# Mutating an antibody Fv against a DUF2007 domain-containing protein

The target was a DUF2007 domain-containing protein from unclassified Acidobacteriota.

Target sequence: MAPSEPVVVRQFMSTVEAEIAQGALQAAGIEAAVSADDCGGMRPHLQVGRVALLVRPEDVDEAERILDLPAEDVS

Starting Fv, numbered sequentially along each chain: VH: EVQLVQSGAEVKEPGSSVKVSCKASGGTFNIPGASWVRQAPGQGLEWMGVILPRLGKTNYAQKFQGRVTITADESTTTVYMELSSLRSDDTALYYCARDALVRTSSGSYTIVFAPWGQGTLVTVSS VL: AIRMTQSPSSLSASVGDRVTITCRASQSISNDLNWYQQKPGKAPKVLIYGASTLLSGVPSRFSGSGSGTDFTLTISRLQPEDFATYYCQQTLNLPYSFGGGTKVEIK

Backbone model:
Amino acid sequence: MAPSEPVVVRQFMSTVEAEIAQGALQAAGIEAAVSADDCGGMRPHLQVGRVALLVRPEDVDEAERILDLPAEDVS
Amino acid sequence: EVQLVQSGAEVKEPGSSVKVSCKASGGTFNIPGASWVRQAPGQGLEWMGVILPRLGKTNYAQKFQGRVTITADESTTTVYMELSSLRSDDTALYYCARDALVRTSSGSYTIVFAPWGQGTLVTVSS
Amino acid sequence: AIRMTQSPSSLSASVGDRVTITCRASQSISNDLNWYQQKPGKAPKVLIYGASTLLSGVPSRFSGSGSGTDFTLTISRLQPEDFATYYCQQTLNLPYSFGGGTKVEIK
């Protein structure tokens, strides 16, 4: 069986956001990784990083379902 | 719905430590992130730190670095904040709050504190 | 750390007034700004998140606007239950930070 390439399910402006989402997936038994895309310090005007949350392709639908749940206090 | 219930008020001597608990209940949910915020009498809100229990990661405001420790027990869904070397200006109401990841109307993400615990009054007397 | 400057620190208003509270960040926070209401003896509660998204159940007389560094909370027709202290909060970068608060009092 060929290894599946991980899929980005969400992008965040901050690492803490991505890590909260990663924790939610891991609590549901879904393997998830956080990957930051930083253009580096040598280009300060391009230092806006994006933080990606990745899962295995077979987990995308369940990951999306979990990540779409809002905060419980909306009502 | 998730509720955060905090331990009761404490009166402490200067130089001692206090450990406040914050228990999540009212559902099957774990705590994705928990922040501690304090409010001195008549003053504003001051963020102290956060724990991400699933990852075992913490971050503290520099003012409290070295005096605050935030821990979590996932088996009891309880978060703790311990503040050491207490002094009179640590007298405050201490809140826990869940760091909730939410989607805005534009589709971007942000973090909001909801719900909050009821607060724990810590009085440092001498 | 990102400093949040909130103004005014207090204001007096009558029922029915339009109230505007401002919050300024020391650097861009995109739209990662929340507004909380706190009544005496109670924990804060969120009204608006992401600068302009109204939490479900919050009255439509509350609105939020702004992005980058300058943000505004508006109450279009102040009601008796709106006399409270309001705080802005940025959540883009740790350490999170709150504005100093705005106390809205009855005139």
């Amino acid at each position: 069986m060929a290894p599946s390439e991980p899929v980005v399910v969400r992008q965040f402006m901050s690492t803490v956001e991505a890590e909260i989402a990663q924790g939610a997936l891991q609590a549901a038994g879904i393997e998830a990784a956080v990957s930051a895309d930083d253009c580096g310090g040598m280009r300060p005007h391009l230092q806006v990083g994006r933080v990606a949350l990745l899962v295995r392709p077979e987990d995308v639908d369940e990951a999306e379902r979990i990540l779409d749940l809002p905060a419980e206090d909306v009502s | 719905e998730v509720q955060l219930v905090q331990s009761g008020a404490e009166v402490k001597e200067p130089g001692s430590s206090v450990k406040v608990s914050c228990k999540a209940s009212g559902g099957t949910f774990n705590i994705p992130g928990a922040s501690w915020v304090r409010q001195a009498p008549g003053q504003g809100l001051e963020w102290m730190g956060v724990i991400l229990p699933r990852l075992g990661k913490t971050n503290y405001a520099q003012k409290f670095q070295g005096r605050v420790t935030i821990t979590a027990d996932e088996s009891t869904t309880t978060v703790y904040m311990e503040l050491s070397s207490l002094r009179s200006d640590d007298t405050a109401l201490y809140y826990c709050a869940r760091d909730a990841l939410v989607r805005t109307s534009s589709g971007s993400y942000t973090i909001v504190f909801a719900p909050w615990g009821q607060g724990t009054l810590v009085t440092v007397s001498s | 750390a990102i400093r949040m400057t909130q103004s005014p620190s207090s204001l007096s208003a009558s029922v029915g007034d339009r109230v505007t509270i401002t919050c300024r960040a020391s650097q861009s926070i995109s739209n990662d700004l929340n507004w909380y209401q706190q009544k005496p003896g109670k924990a804060p509660k969120v009204l608006i998140y992401g600068a302009s998204t109204l939490l479900s159940g919050v009255p439509s007389r509350f609105s939020g606007s702004g992005s980058g560094t300058d943000f505004t909370l508006t109450i279009s027709r102040l009601q008796p239950e709106d006399f409270a202290t309001y705080y802005c909060q940025q959540t883009l970068n740790l350490p999170y930070s709150f504005g100093g608060g705005t106390k809205v009092e009855i005139k």

Every structure and outcome below reflects how a structure prediction model saw the interface, and none was measured in a lab.

## 1. VH Y109R

VH Y109R gave a large predicted loss and was not kept. In the starting design, this CDR-H3 tyrosine packed against R10 and F12 on a target strand and hydrogen-bonded to R10. The variant could not be placed on the target with confidence, so its contacts were unknown. Arginine probably suited the site poorly because it removed the aromatic ring and brought a positive charge toward target R10.

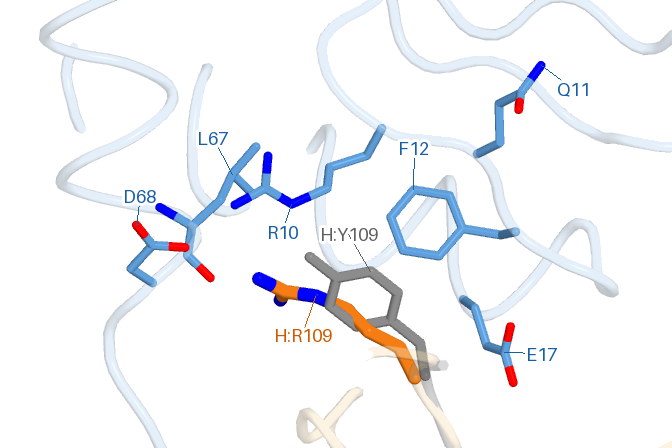
VH Y109R laid onto the earlier pose near target R10, F12 and L67, with the old side chain in gray, the new one in orange and target residues in blue. In every panel, a dashed line is a polar contact in that particular model; the text goes by what most predictions agree on, which may be fewer bonds.

## 2. VH Y109V

The modelled interaction got weaker with VH Y109V, and the working design stayed as it was. Valine still packed on target F12 but lost both the packing and the hydrogen bond to R10. Nearby, VH L101 lost its packing on target F12 and E17, although VH P32 gained contact with I20. A small hydrophobic side chain seemed able to do only part of the tyrosine's job, lacking its reach and polar group.

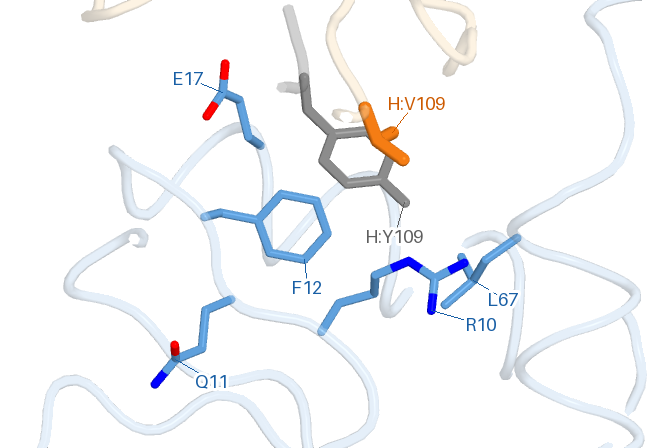
VH Y109V with target R10, F12, E17 and L67.

## 3. VL L92G

VL L92G was predicted to be neutral and was not carried forward. The CDR-L3 leucine had only grazed M13 and S14 in a target loop, and glycine kept just a faint contact with S14. Elsewhere, VH P32 gained packing on target I20, VH R54 on Q26, and VH Y109 hydrogen-bonded to the backbone of L67, all without a net benefit. The leucine apparently contributed little at this stage.

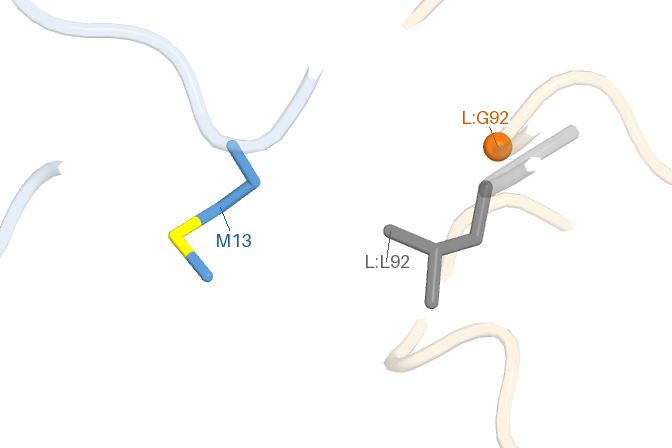
VL L92G beside target M13.

## 4. VH L52Y/L101R

Together, VH L52Y/L101R produced a large predicted loss, and both were discarded. L52 in CDR-H2 had packed on E19 and I20 of the target helix, while L101 in CDR-H3 lay against target F12, E17 and A21, where strand and helix met. No reliable pose emerged. Arginine may have been hard to bury in that largely nonpolar spot despite the nearby E17, or tyrosine may have crowded the helix; the variant could not distinguish these explanations.

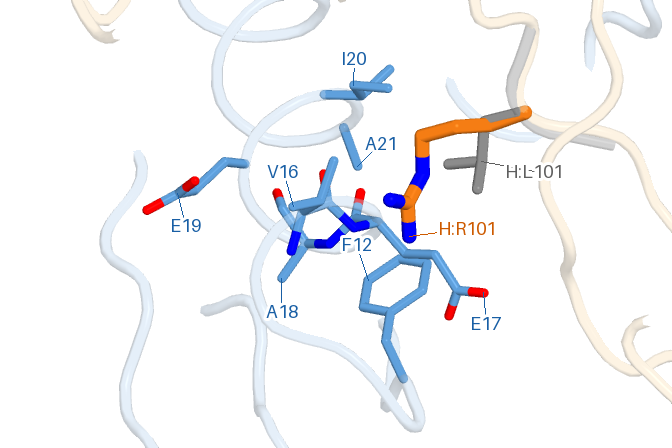
VH L101R laid onto the earlier pose, with target F12, E17, I20 and A21.

## 5. VH L55F/Y109L

VH L55F/Y109L was predicted to be strongly deleterious and was set aside. VH L55 in CDR-H2 had rested on target E19 and Q22, and VH Y109 on R10 and F12. The variant's placement was too uncertain to read new contacts. Leucine at 109 could not have supplied the tyrosine's side-chain hydrogen bonding, which fitted the earlier losses there, but the bulkier phenylalanine at 55 may also have contributed.

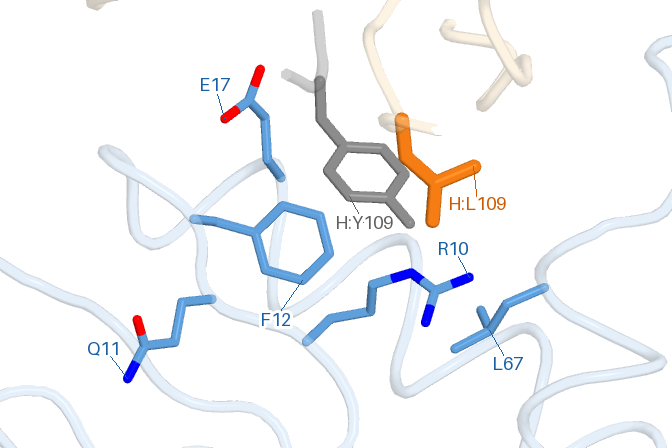
VH Y109L with target R10, F12 and L67.

## 6. VH L101F

With VH L101F the modelled interaction got weaker, so leucine was retained. Phenylalanine kept the packing on target F12 and A21, gave up E17, and reached I20 and L67. VH Y109 also gained packing on target L67 and a hydrogen bond to D68, and the VL L92 backbone hydrogen-bonded to S14. These added contacts did not explain the loss. Possibly the rigid ring fitted the space between strand and helix less comfortably than leucine.

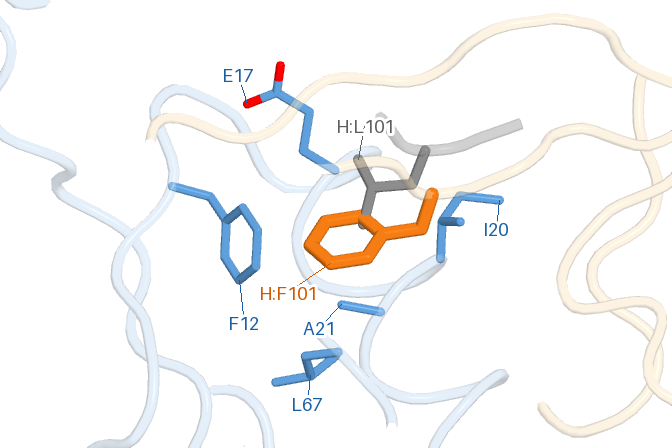
VH L101F among target F12, E17, I20, A21 and L67.

## 7. VH P32Y

VH P32Y brought a predicted gain and became the working design. The CDR-H1 proline had only brushed target I20, whereas tyrosine packed along the helix on I20, G23, A24 and A27. Glycine and alanine leave a low, nonpolar surface on a helix, and a flat aromatic ring was probably well suited to covering it. The gain came even though VH L52 lost its packing on target I20.

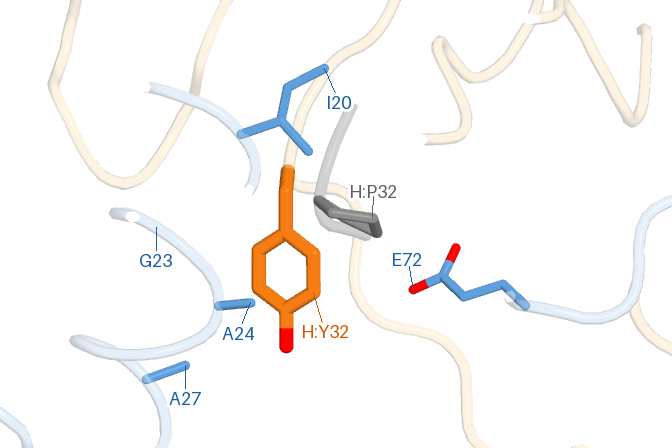
VH P32Y with target I20, G23, A24 and A27.

## 8. VH K57R/A100L/L101A and VL Y96F

Combining VH K57R/A100L/L101A with VL Y96F led to a large predicted loss, and none of the mutations was kept. VH K57 in CDR-H2 had formed a salt bridge with target E19, and VH L101 had packed on F12, E17, I20 and A21. VH A100 and VL Y96 had lain only lightly against target V74 and V16, respectively. The variant had no dependable pose. Shrinking L101 to alanine was a plausible cause, since it would leave a hydrophobic space unfilled, but that mutation was not isolated.

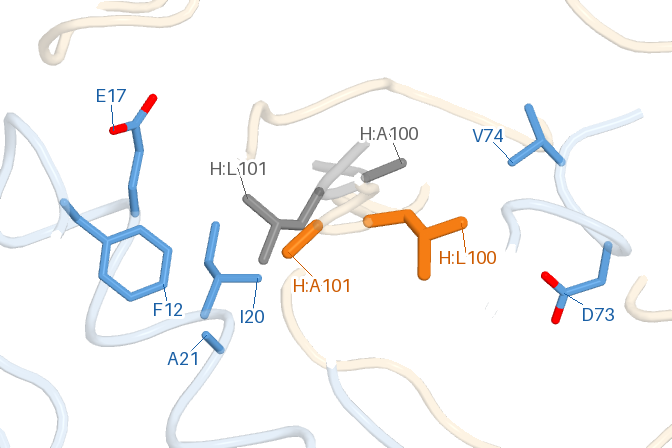
VH L101A and A100L with target F12, E17, I20, A21 and V74.

## 9. VH R54I and VL D32Y

The modelled interaction got much weaker with VH R54I and VL D32Y, and the pair was not adopted. In CDR-H2, R54 had packed on target G23 and A27, while isoleucine reached only G23. VH Y32 lost its contact with A27 too. In CDR-L1, tyrosine replaced an aspartate that sat close to the like-charged target E17, and it packed on M13. That exchange looked chemically favorable, so reduced coverage of A27 may have mattered, though the contacts hardly explained so large a loss.

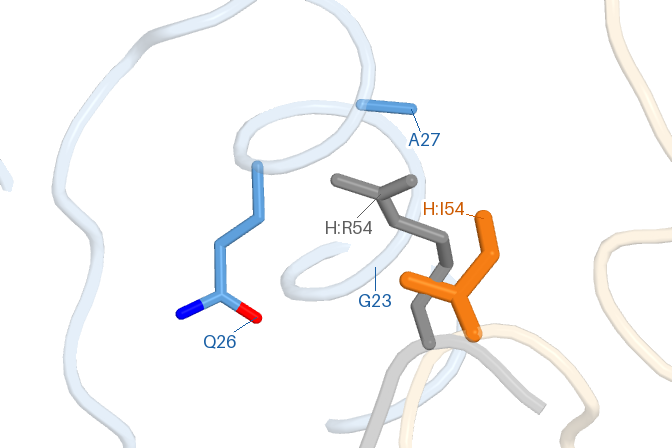
VH R54I with target G23, Q26 and A27.

## 10. VH K57E/Y109E and VL L55P/S56R

VH K57E/Y109E with VL L55P/S56R was predicted to be strongly deleterious, leaving the working design unchanged. No binding mode could be assigned with confidence. VH K57E put a negative charge where lysine had paired with target E19. VH Y109E removed the ring that lay on target R10 and F12, along with the side chain that bonded to the L67 backbone. In CDR-L2, L55 had packed on target V74, while S56 had no stable contact. Several of these mutations could have done harm.

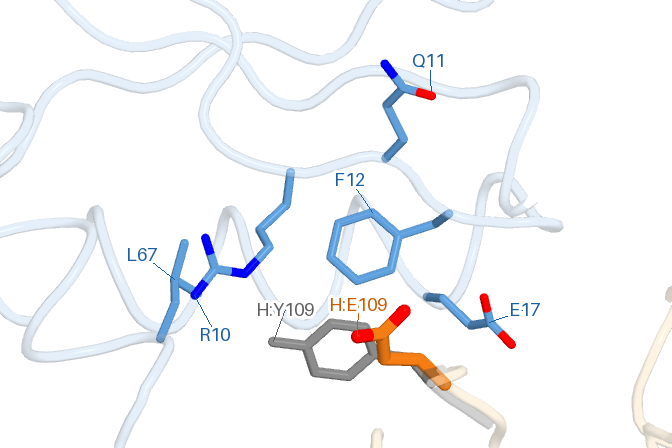
VH Y109E laid onto the earlier pose near target R10, F12, E17 and L67.

## 11. VH Y32E and VL L55S

A large predicted loss followed from VH Y32E and VL L55S, and neither was retained. VH Y32 had covered target I20, G23, A24 and A27, and VL L55 had packed on V74 near the target's C-terminus. The variant's pose was unresolved. Both mutations put polar side chains against nonpolar surfaces, which probably weakened packing at separate parts of the interface.

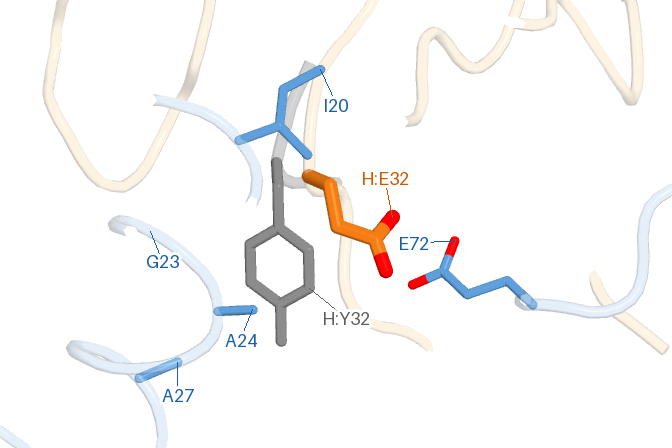
VH Y32E laid onto the earlier pose, with target I20, G23, A24 and A27.

## 12. VH Y109R

VH Y109R, now made in the design carrying VH Y32, again gave a large predicted loss and was dropped. The tyrosine at 109 had packed on target R10 and F12 and hydrogen-bonded to R10 and the L67 backbone. As before, arginine left no credible pose. Better coverage of the helix apparently could not make up for losing the ring and placing a positive charge near target R10.

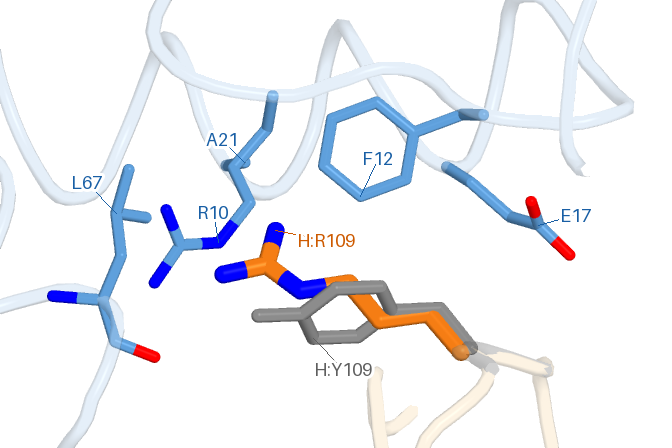
VH Y109R laid onto the earlier pose beside target R10, F12, A21 and L67.

## 13. VH Y32P/K57L/L101F and VL D32K

VH Y32P/K57L/L101F with VL D32K made the modelled interaction much weaker and was rejected. The variant reversed the beneficial VH P32Y, removed the charge that paired with target E19, and repeated VH L101F, which had been deleterious alone. A lysine at VL 32 might have complemented target E17, but without a trustworthy pose there was no evidence that it did.

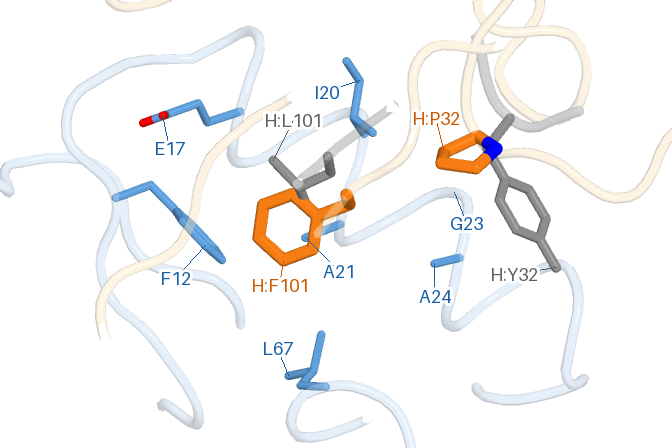
VH L101F and Y32P with target F12, I20, A21, G23 and A24.

## 14. VH D99T and VL D32Y

VH D99T with VL D32Y was predicted to be beneficial, and both entered the working design. At VH 99 in CDR-H3, threonine grazed target I20 just as aspartate had. VL Y32 packed on target M13 and removed the like-charge pairing with E17. Meanwhile, VH I111 lost its packing on target I20, and VL L92 on M13.

Removing negative charge may have helped against this acidic target, as may the new aromatic packing. Neither mutation could be credited alone, especially since VL D32Y had also been part of the large loss in variant 9.

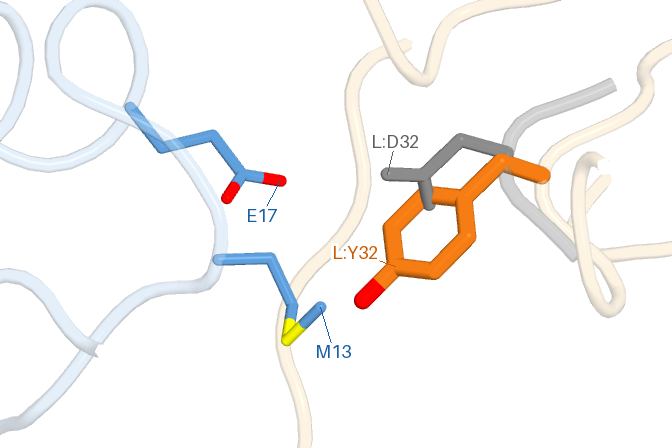
VL D32Y with target M13 and E17.

## 15. VH F29Y/I31L/R54I/V112A

The modelled interaction got stronger with VH F29Y/I31L/R54I/V112A, which became the working design. CDR-H1 positions 29 and 31 had no persistent target contact before or after. VH I54 kept the packing on target G23 but not A27, and VH A112 gave up the valine's faint contact with V74. VL L92 regained its packing on target M13.

These contacts offered little explanation, and the gain may have come from changes in loop shape. VH R54I and VL D32Y, deleterious as a pair in variant 9, now coexisted in an improved design, so their effect seemed to depend on the surrounding sequence.

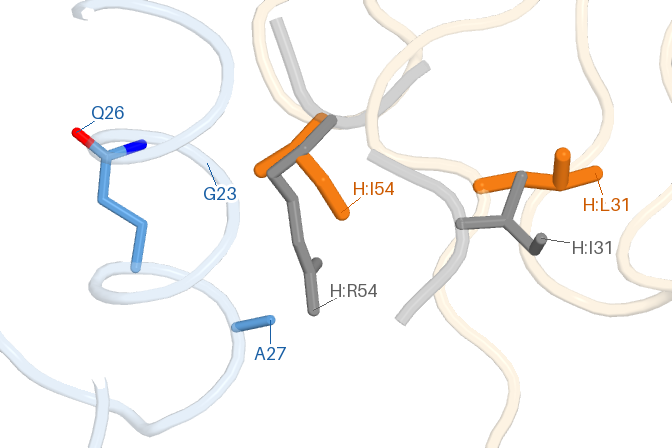
VH R54I and I31L with target G23, Q26 and A27.

## 16. VH T99G/R103I/Y109E and VL L92V

VH T99G/R103I/Y109E with VL L92V resulted in a large predicted loss and was not kept. In CDR-H3, R103 had formed a salt bridge with target D68, despite lying near R10, and Y109 had engaged R10 and F12. VH T99 had lightly touched target I20, and VL L92 had packed on M13. The variant could not be positioned reliably. Losing both the salt bridge and the ring was a likely cause, and glycine may have loosened the loop.

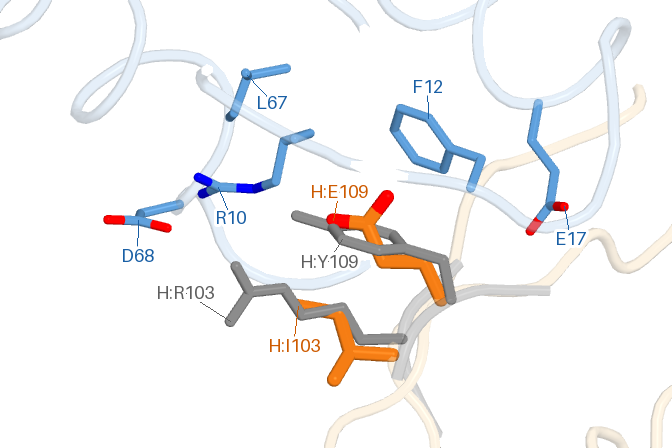
VH Y109E and R103I laid onto the earlier pose, with target R10, F12, L67 and D68.

## 17. VH T28D/N30R/Y32E and VL Y96R

VH T28D/N30R/Y32E with VL Y96R was predicted to be strongly deleterious, and the working design stood. VH T28 and N30 had both skimmed target E72; D28 made no stable contact, and R30 packed on A27. VH E32 touched target I20 but lost the tyrosine's coverage of G23, A24 and A27. VL R96, like the tyrosine before it, only grazed target V16.

The changes extended into CDR-H3, where L101 lost target I20, I111 lost V16, and the T110 backbone lost its hydrogen bond to E17. Glutamate on the nonpolar helix face was a suspect, as in variant 11, but again was not tested alone.

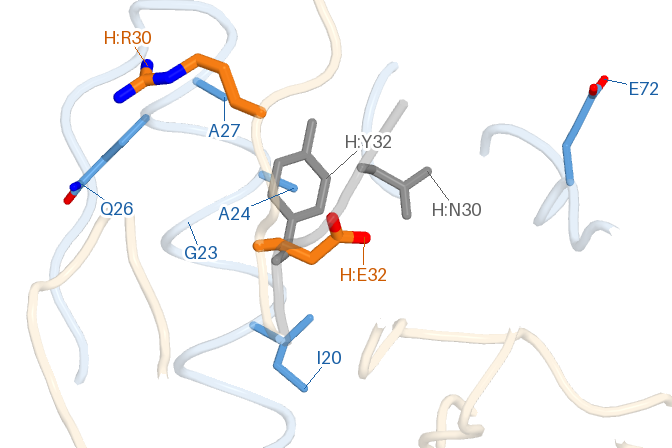
VH Y32E and N30R with target I20, G23, A24, A27 and E72.

## The final design and what the target wants

The best design was variant 15, which carried VH F29Y/I31L/P32Y/R54I/D99T/V112A and VL D32Y. It showed a large predicted gain over the start and had a confidently modelled interface.

Final sequence: VH: EVQLVQSGAEVKEPGSSVKVSCKASGGTYNLYGASWVRQAPGQGLEWMGVILPILGKTNYAQKFQGRVTITADESTTTVYMELSSLRSDDTALYYCARTALVRTSSGSYTIAFAPWGQGTLVTVSS VL: AIRMTQSPSSLSASVGDRVTITCRASQSISNYLNWYQQKPGKAPKVLIYGASTLLSGVPSRFSGSGSGTDFTLTISRLQPEDFATYYCQQTLNLPYSFGGGTKVEIK

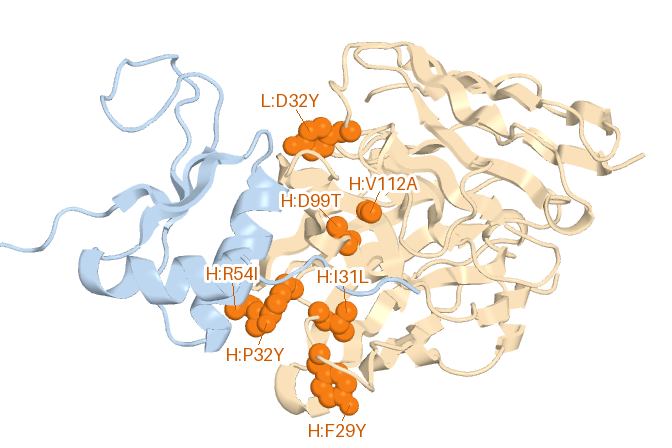
The whole final complex, with the target in pale blue, the Fv in pale orange and the side chains that differ from the start as orange spheres.

The predictions favored broad, largely hydrophobic coverage of the target helix and its neighboring strand. The clearest preferences, each supported by single mutations, were tyrosine at VH 32 over target G23, A24 and A27, tyrosine at VH 109 against R10 and F12, and leucine rather than phenylalanine at VH 101 among F12, E17, I20 and A21.

The favored design also kept salt bridges from VH K57 to target E19 and from VH R103 to D68. Aliphatic side chains at VH 52, 54 and 55 lined the helix, VH I111 and VL L94 covered target V16, and VL L55 and VH A114 met V74. VL Y32 packed on target M13 and E17 and hydrogen-bonded to E17. These features belonged to the best model, but their separate contributions were not established.

The predictions argued most firmly against replacing VH Y109, particularly with arginine. Less directly, they disfavored charged residues at VH 32, charged or very small residues at VH 101, and removal of the positive charges facing target E19 and D68.